# Side-chain swaps in an antibody Fv against an Actinomycetes N-acetyltransferase

Target N-acetyltransferase (possibly one domain of the protein): MKSDAKVTDAPGARRYEAHVEGRLAGFATYIRTPEMVAFLHTEVDPEFEGRGVGSSLARHALDEARERGQSVLAACPFIAGWIAHHPEYEDLEYRPRSAVSD

Starting antibody Fv: VH: EVQLVQSGAEVKKPGESLKISCKGSGYTFFANTIGWVRQMPGKGLEWMGDLFLDDSRTDYSEKFKVQVTISADKSISTAYLQWSSLKASDTAMYYCARVIYFDSSGGSGYLDYWGQGTLVTVSS VL: DIVMTQTPLSLSVTPGQPASISCRSSQSVVNIFGNTLLHWYLQKPGQSPQLLIYKASNRASGVPDRFSGSGSGTDFTLKISRVEAEDVGVYYCSQGLQKPATFGQGTKVEIK

The two are predicted to dock like this:
Amino acid sequence: MKSDAKVTDAPGARRYEAHVEGRLAGFATYIRTPEMVAFLHTEVDPEFEGRGVGSSLARHALDEARERGQSVLAACPFIAGWIAHHPEYEDLEYRPRSAVSD
Amino acid sequence: EVQLVQSGAEVKKPGESLKISCKGSGYTFFANTIGWVRQMPGKGLEWMGDLFLDDSRTDYSEKFKVQVTISADKSISTAYLQWSSLKASDTAMYYCARVIYFDSSGGSGYLDYWGQGTLVTVSS
Amino acid sequence: DIVMTQTPLSLSVTPGQPASISCRSSQSVVNIFGNTLLHWYLQKPGQSPQLLIYKASNRASGVPDRFSGSGSGTDFTLKISRVEAEDVGVYYCSQGLQKPATFGQGTKVEIK
Repeated sequence: MKSDAKVTDAPGARRYEAHVEGRLAGFATYIRTPEMVAFLHTEVDPEFEGRGVGSSLARHALDEARERGQSVLAACPFIAGWIAHHPEYEDLEYRPRSAVSD
Repeated sequence: EVQLVQSGAEVKKPGESLKISCKGSGYTFFANTIGWVRQMPGKGLEWMGDLFLDDSRTDYSEKFKVQVTISADKSISTAYLQWSSLKASDTAMYYCARVIYFDSSGGSGYLDYWGQGTLVTVSS
Repeated sequence: DIVMTQTPLSLSVTPGQPASISCRSSQSVVNIFGNTLLHWYLQKPGQSPQLLIYKASNRASGVPDRFSGSGSGTDFTLKISRVEAEDVGVYYCSQGLQKPATFGQGTKVEIK
């Protein structure tokens, strides 16, 4: 799969942005801590549908989370579905410590 | 309004190829996953596989992965289910459906909107 | 694969009376976030299936409140408080935790 999108982090807006030919084609909003990143909402401009923009956002953001040593919580449907189809990223999933009752 | 419209019924002979379609509208088609479900005559529902439309990644049930191909045409918001060589045992109703996930640990998701079905009849 | 087992497989109900359908999974269908990935579908005669209940207890859009889902872990129940003629069809439970998605055998509900 190939995409024209260039993905960058916009920390001031707390989102990753995808640009196609200089135009904002989509974004993924997040909350980040030193230990993890939670993705809240992903949006792709209808004009850019079918061009892999959302997948480029997910791949770039998750690759960066791995590089930072952060776990990932996919609280938005797009990224959750993306991870469900890219099992090589399942190791990043946030695992609540002591979530089991004791 | 979310709609999934499937191609019409097919009557085929064993050994022939077939490609049936599922066209989505009323939602962000390519930001979602389409699943395919088989229902043999008088039987229950069987998940065949799904396709993440944004990047065309597919997952198949082991039962079906060498028997069918799931694909899409990005330009017309359409997903496909395809056989290279039909068998009489492929006679069934085939549904496409939109798959919804709640979180990253929701494996196969759930099917919130279904197409009307495509009846495929394979007989000599 | 997670095996989904429904009981009964057939149910004949007097209009206005309650109905109850059980679904058991061969292993827990609760994910690491605590979401129960157990869903119910209804296939009315001659129609495609439709989503009825998702995540064990949440009604899909447009589903009347006489339908309710409950259960935990591996044991789940769909209840219809007062069966109407339009409720006839085959009910399927399904798990969404793992691929392949799997369905129960179906419970045929008829009006007597």

The site centres on a target helix bearing F78, G81, W82, A84 and H85, followed by H86. It is flanked by the stretch from G50 to S55, by strand residues L73 and A74, and by the loop around E93.

All structures and binding outcomes here are computed, with no affinity measurements behind them. HC and LC mark the antibody's heavy and light chains, and residues without either label belong to the target. Numbering runs sequentially along each chain, not by an antibody scheme. Each design is made from and compared with the working design, the best one so far.

## CDR-L1 and the target strand

How does the swap LC F33L in CDR-L1 affect the starting design?

Prediction: LC F33L outperforms the start in silico and becomes the working design. The phenylalanine rests against target L73, and leucine keeps that contact while also meeting P96. Both side chains are hydrophobic, but the smaller, branched one may settle more easily between these nonpolar partners.

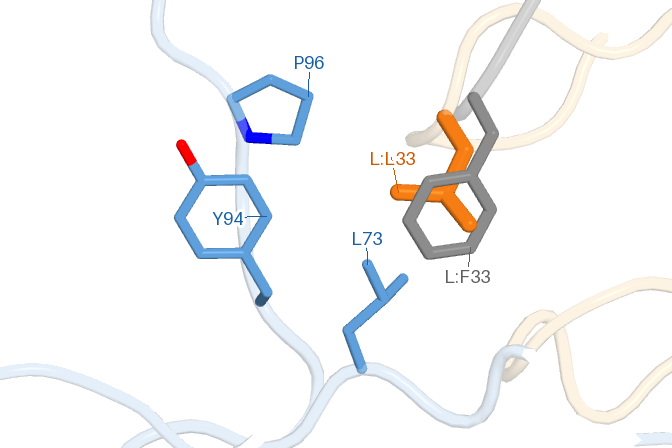
LC F33L beside target L73, Y94 and P96, with the old side chain gray, the new one orange and target residues blue. Here and below, any dashes link polar atoms that lie close in one sampled model; the discussion ignores those that don't recur across predictions.

## The heavy-chain loops around the target helix

What does HC D54N do in CDR-H2?

Prediction: Binding is expected to be far weaker, so the aspartate stays. HC D54 lies against target G52 and F78 and hydrogen-bonds to both the backbone and the side chain of S55. The asparagine variant cannot be placed reliably on the target, so its contacts are unknown. A carboxylate is well suited to accepting hydrogen bonds near the start of a helix, where S55 sits, and a neutral amide is probably a poor substitute despite its similar size.

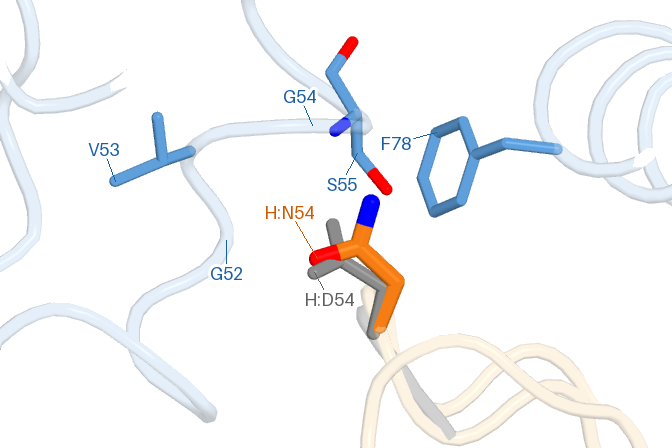
HC D54N laid onto the earlier design's pose, near target G52, S55 and F78.

How does the design fare with HC F52V, in the same loop?

Prediction: It underperforms in silico by a wide margin and is set aside. The ring of HC F52 spreads across target F78, G81, W82 and H85, while the valine variant yields no trustworthy bound arrangement. Having no side chain, G81 leaves room on the helix for a broad ring, and valine is probably too short to fill that space.

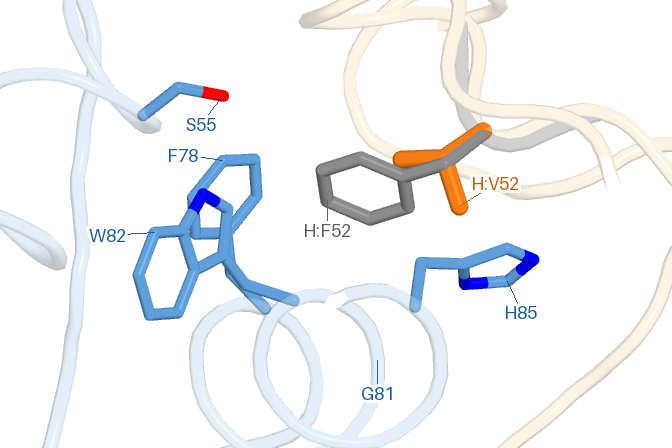
HC F52V laid onto the earlier design's pose, with target F78, G81, W82 and H85.

What follows from HC D59T/D103S, which changes CDR-H2 and CDR-H3 together?

Prediction: Modelled binding is essentially unchanged, and the pair is not adopted. HC D59 only grazes target A84 and H85, and threonine grazes H85 alone. Likewise, HC D103 brushes A74 and A80, and serine just A80. Elsewhere, HC R57 picks up a salt bridge to target E88. Both aspartates seem peripheral, which would explain why removing their charges together matters so little.

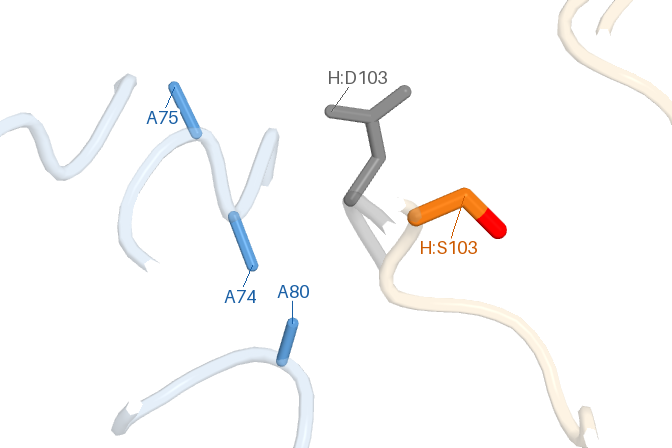
The HC D103S swap, with target A74, A75 and A80.

What is the effect of HC R57V in CDR-H2?

Prediction: Computed binding is much stronger, and HC V57 enters the working design. Arginine lies against target H85 and H86, hydrogen-bonding to H86 and to the H85 backbone. Valine simply leans on H85, and nearby HC D55 gains a hydrogen bond to target S55. A compact side chain may spare the cost of ordering a long, charged one while letting its neighbour sit better. Giving up a residue's hydrogen bonds need not harm a design.

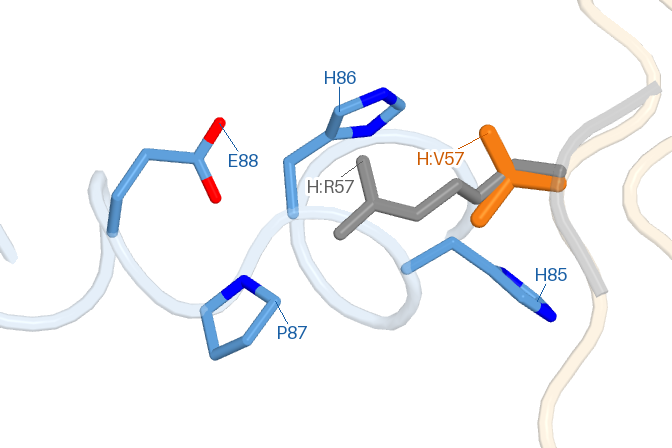
HC R57V next to target H85, H86, P87 and E88.

How does HC F30L in CDR-H1 compare?

Prediction: This swap is predicted to be advantageous and is carried forward. Phenylalanine contacts target G50, whereas leucine reaches both E49 and G50. A hydrogen bond also appears between the backbones of HC D54 and target G52. The smaller residue may let the antibody sit more snugly against this loop.

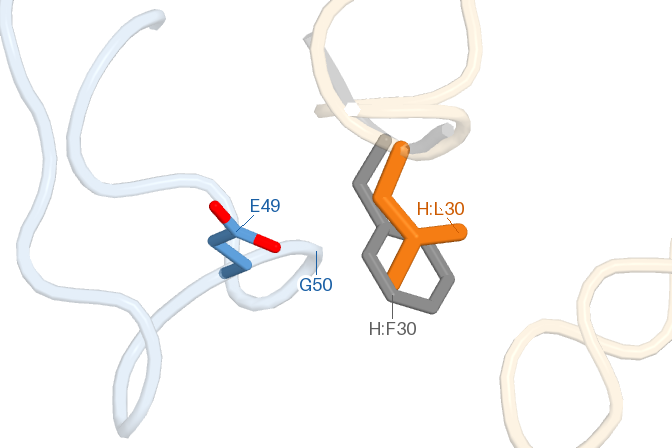
HC F30L beside target E49 and G50.

## The CDR3 loops and their neighbours

What happens when HC D103S is made alone in CDR-H3?

Prediction: The swap is predicted to be tolerated, without benefit, and the working design keeps its aspartate. Either residue makes only glancing contact with target A74 and A80. These alanines offer no charged partner, so the position appears to care little whether it carries an acid or a hydroxyl.

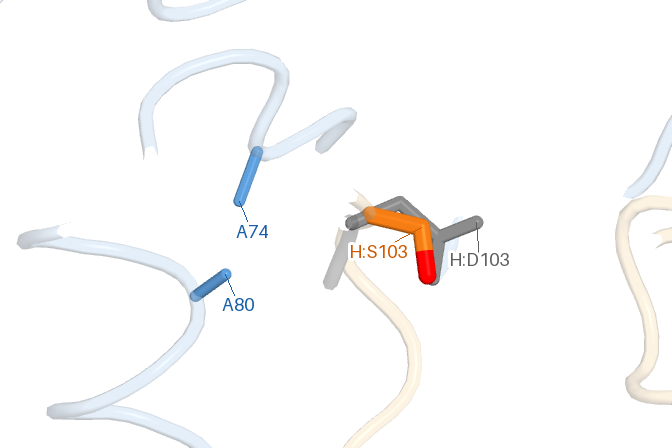
HC D103S near target A74 and A80.

One position along, what does HC S104D do?

Prediction: It is predicted to be severely damaging and is dropped. HC S104 nestles against target A74, pairing backbone to backbone and also hydrogen-bonding to the A74 backbone through its hydroxyl. Aspartate loses all of this and merely skims A80. It cannot donate a side-chain hydrogen bond as serine can, and its charge may be repelled by nearby target E93.

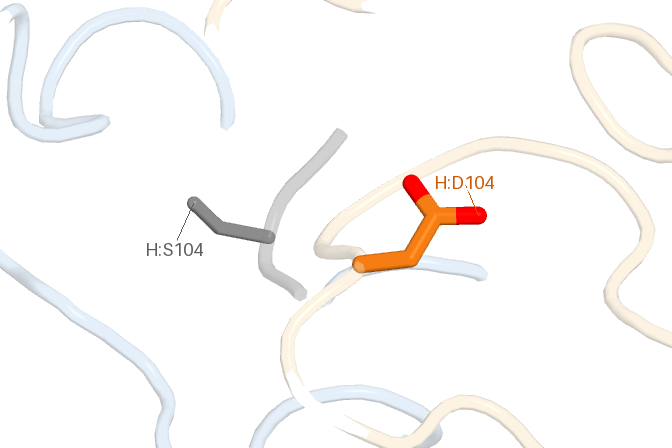
HC S104D, with the old binder laid onto the new pose and no target residue close enough to be drawn.

How does HC D55N/S104R, spanning CDR-H2 and CDR-H3, turn out?

Prediction: Modelled binding is far weaker, and neither swap is kept. HC D55 hydrogen-bonds to target S55, W82 and H86. Asparagine retains the bonds to S55 and H86 but loses the one to W82, along with a contact to M1. At HC position 104, arginine preserves the backbone pairing with A74 but lacks serine's hydroxyl bond, instead forming a salt bridge with E93 and a hydrogen bond to the Y94 backbone. These attractive-looking contacts apparently fail to offset the losses, though the blame cannot be assigned to either swap alone.

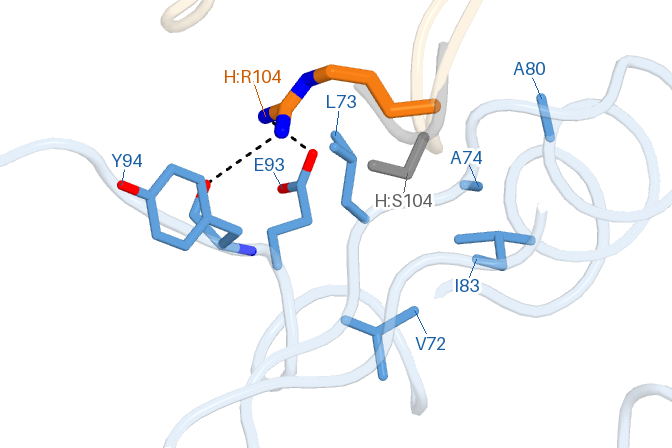
The HC S104R swap among target L73, A74, E93 and Y94.

What comes of HC D103S/S105Y, both in CDR-H3?

Prediction: The pair outperforms the working design in silico, and both swaps are carried forward. HC position 103 still only brushes target A74 and A80. HC S105 hydrogen-bonds to E93, whereas tyrosine lies along E93 and Y94 and bonds to the backbone of each. HC S104 gains a hydrogen bond to E93 but fits less closely against A74, and the contacts of HC D55 with M1 and LC I32 with E93 disappear. Since HC D103S alone was neutral in the same background, the tyrosine probably supplies the gain by covering more of the target loop.

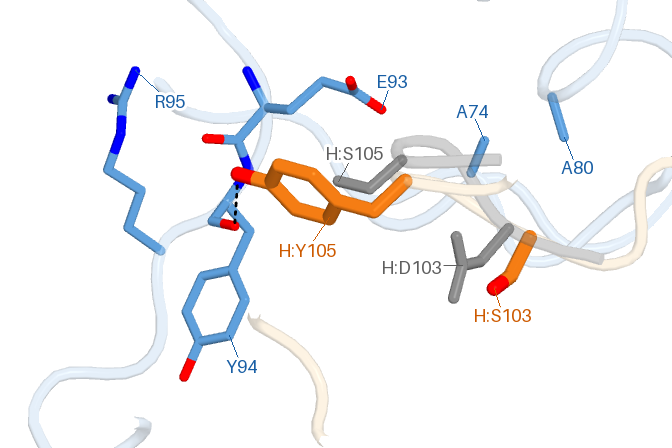
HC D103S/S105Y with target A74, A80, E93, Y94 and R95.

How does the design respond to LC L97Y in CDR-L3?

Prediction: It performs about the same in silico, and leucine stays. Neither side chain holds a lasting contact with the target, so the added ring and hydroxyl presumably have nothing to engage.

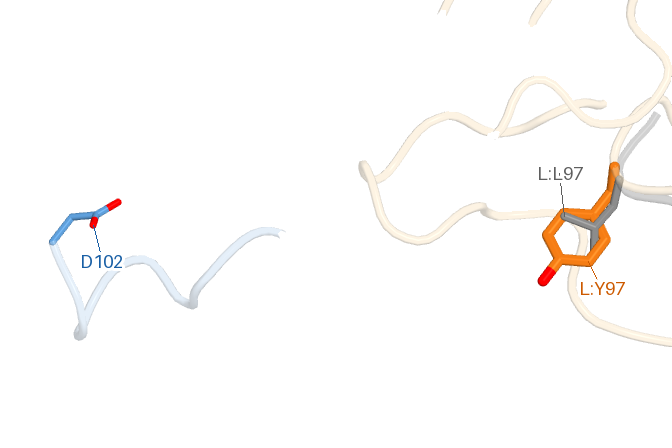
LC L97Y shown with target D102.

With HC Y105 now next door, what does HC S104D do?

Prediction: Computed binding is weaker, so serine is retained. Here HC S104 hydrogen-bonds to the target A74 backbone and to E93, while aspartate only grazes A74, A80 and E93. The disturbance spreads: HC Y105 loses its bond to the E93 backbone and its close fit on Y94, and HC D50 no longer presses against H85. The result in both backgrounds suggests that a carboxylate is mismatched with backbone carbonyls and a glutamate.

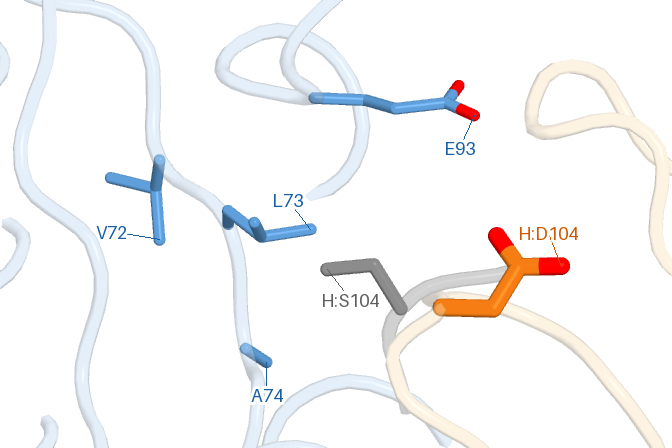
HC S104D near target V72, L73, A74 and E93.

## CDR-H2 and CDR-H1, from target H85 to G50

What is the outcome of HC D50N in CDR-H2?

Prediction: The swap is predicted to be highly damaging and is not kept. HC D50 sits against target H85 and hydrogen-bonds to it, but asparagine scarcely reaches it. HC A31 also loses contact with F78, while HC T28 gains one with E49. The histidine probably favors a charged acceptor over a neutral amide.

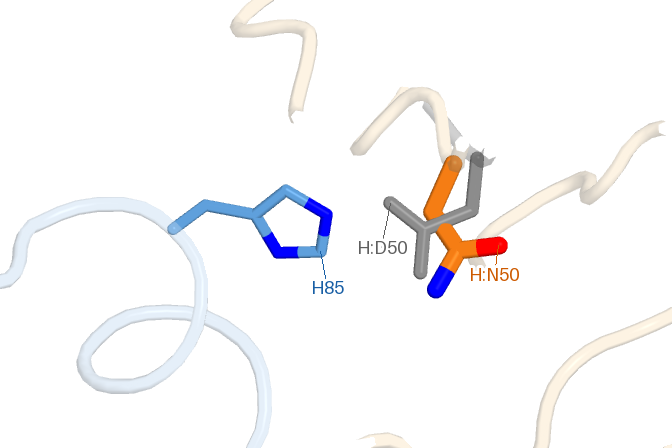
HC D50N beside target H85.

How does HC F52S fare in that loop?

Prediction: Expected binding is much weaker, and phenylalanine remains. Where the ring covers target F78, G81, W82 and H85, serine makes only faint contact with H85. The antibody shifts on the target: HC L30 leaves E49 and G50, HC A31 leaves F78, and HC F29 meets V44. Together with the valine result, this suggests that the large ring anchors the antibody and that a small residue, polar or not, cannot replace it.

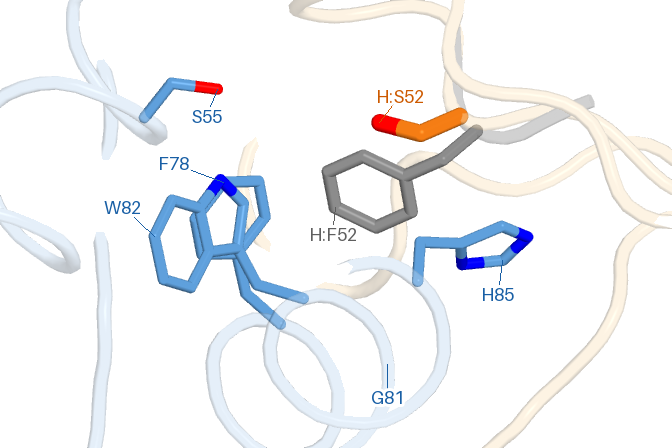
HC F52S with target F78, G81, W82 and H85.

What happens when HC L30F returns phenylalanine to CDR-H1?

Prediction: The reversal is predicted to be tolerated, with no clear change, so leucine stays. Phenylalanine keeps the contact with target G50 and loses the one with E49. The contacts do not explain why leucine helped earlier yet is dispensable now, and its advantage may depend on the rest of the design.

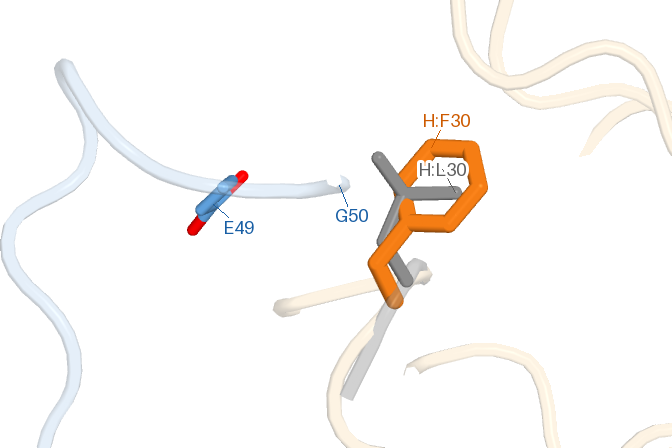
HC L30F beside target E49 and G50.

## The whole interface

The best design overall carries LC F33L and HC F30L/R57V/D103S/S105Y. It far outperforms the start in silico, and its interface is modelled with confidence.

Final Fv: VH: EVQLVQSGAEVKKPGESLKISCKGSGYTFLANTIGWVRQMPGKGLEWMGDLFLDDSVTDYSEKFKVQVTISADKSISTAYLQWSSLKASDTAMYYCARVIYFSSYGGSGYLDYWGQGTLVTVSS VL: DIVMTQTPLSLSVTPGQPASISCRSSQSVVNILGNTLLHWYLQKPGQSPQLLIYKASNRASGVPDRFSGSGSGTDFTLKISRVEAEDVGVYYCSQGLQKPATFGQGTKVEIK

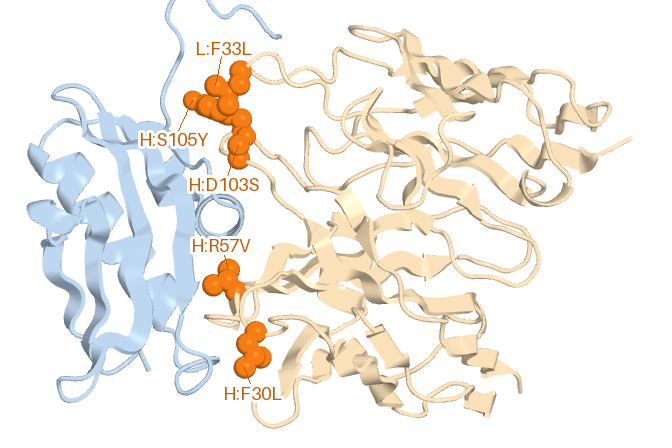
The final complex, with the target pale blue, the binder pale orange and side chains that differ from the start as orange spheres.

The predictions favor an interface built around CDR-H2. A large aromatic at HC 52 covers the target helix, flanked by aspartates at HC 50 for H85 and HC 54 for S55. Aspartate at HC 55, bonding to S55, W82 and H86, is also worth keeping, though it was never changed alone. In CDR-H3, they favor a small hydroxyl at HC 104 for the A74 backbone and tyrosine at HC 105 along E93 and Y94.

Around this core, the predictions prefer aliphatic side chains: valine at HC 57, leucine at LC 33 and, less certainly, leucine at HC 30. HC 59, HC 103 and LC 97 tolerate the swaps tried. The choices to avoid are small residues at HC 52, amides in place of the acids at HC 50 and HC 54, arginine at HC 57, aspartate at HC 104, and the HC D55N/S104R combination.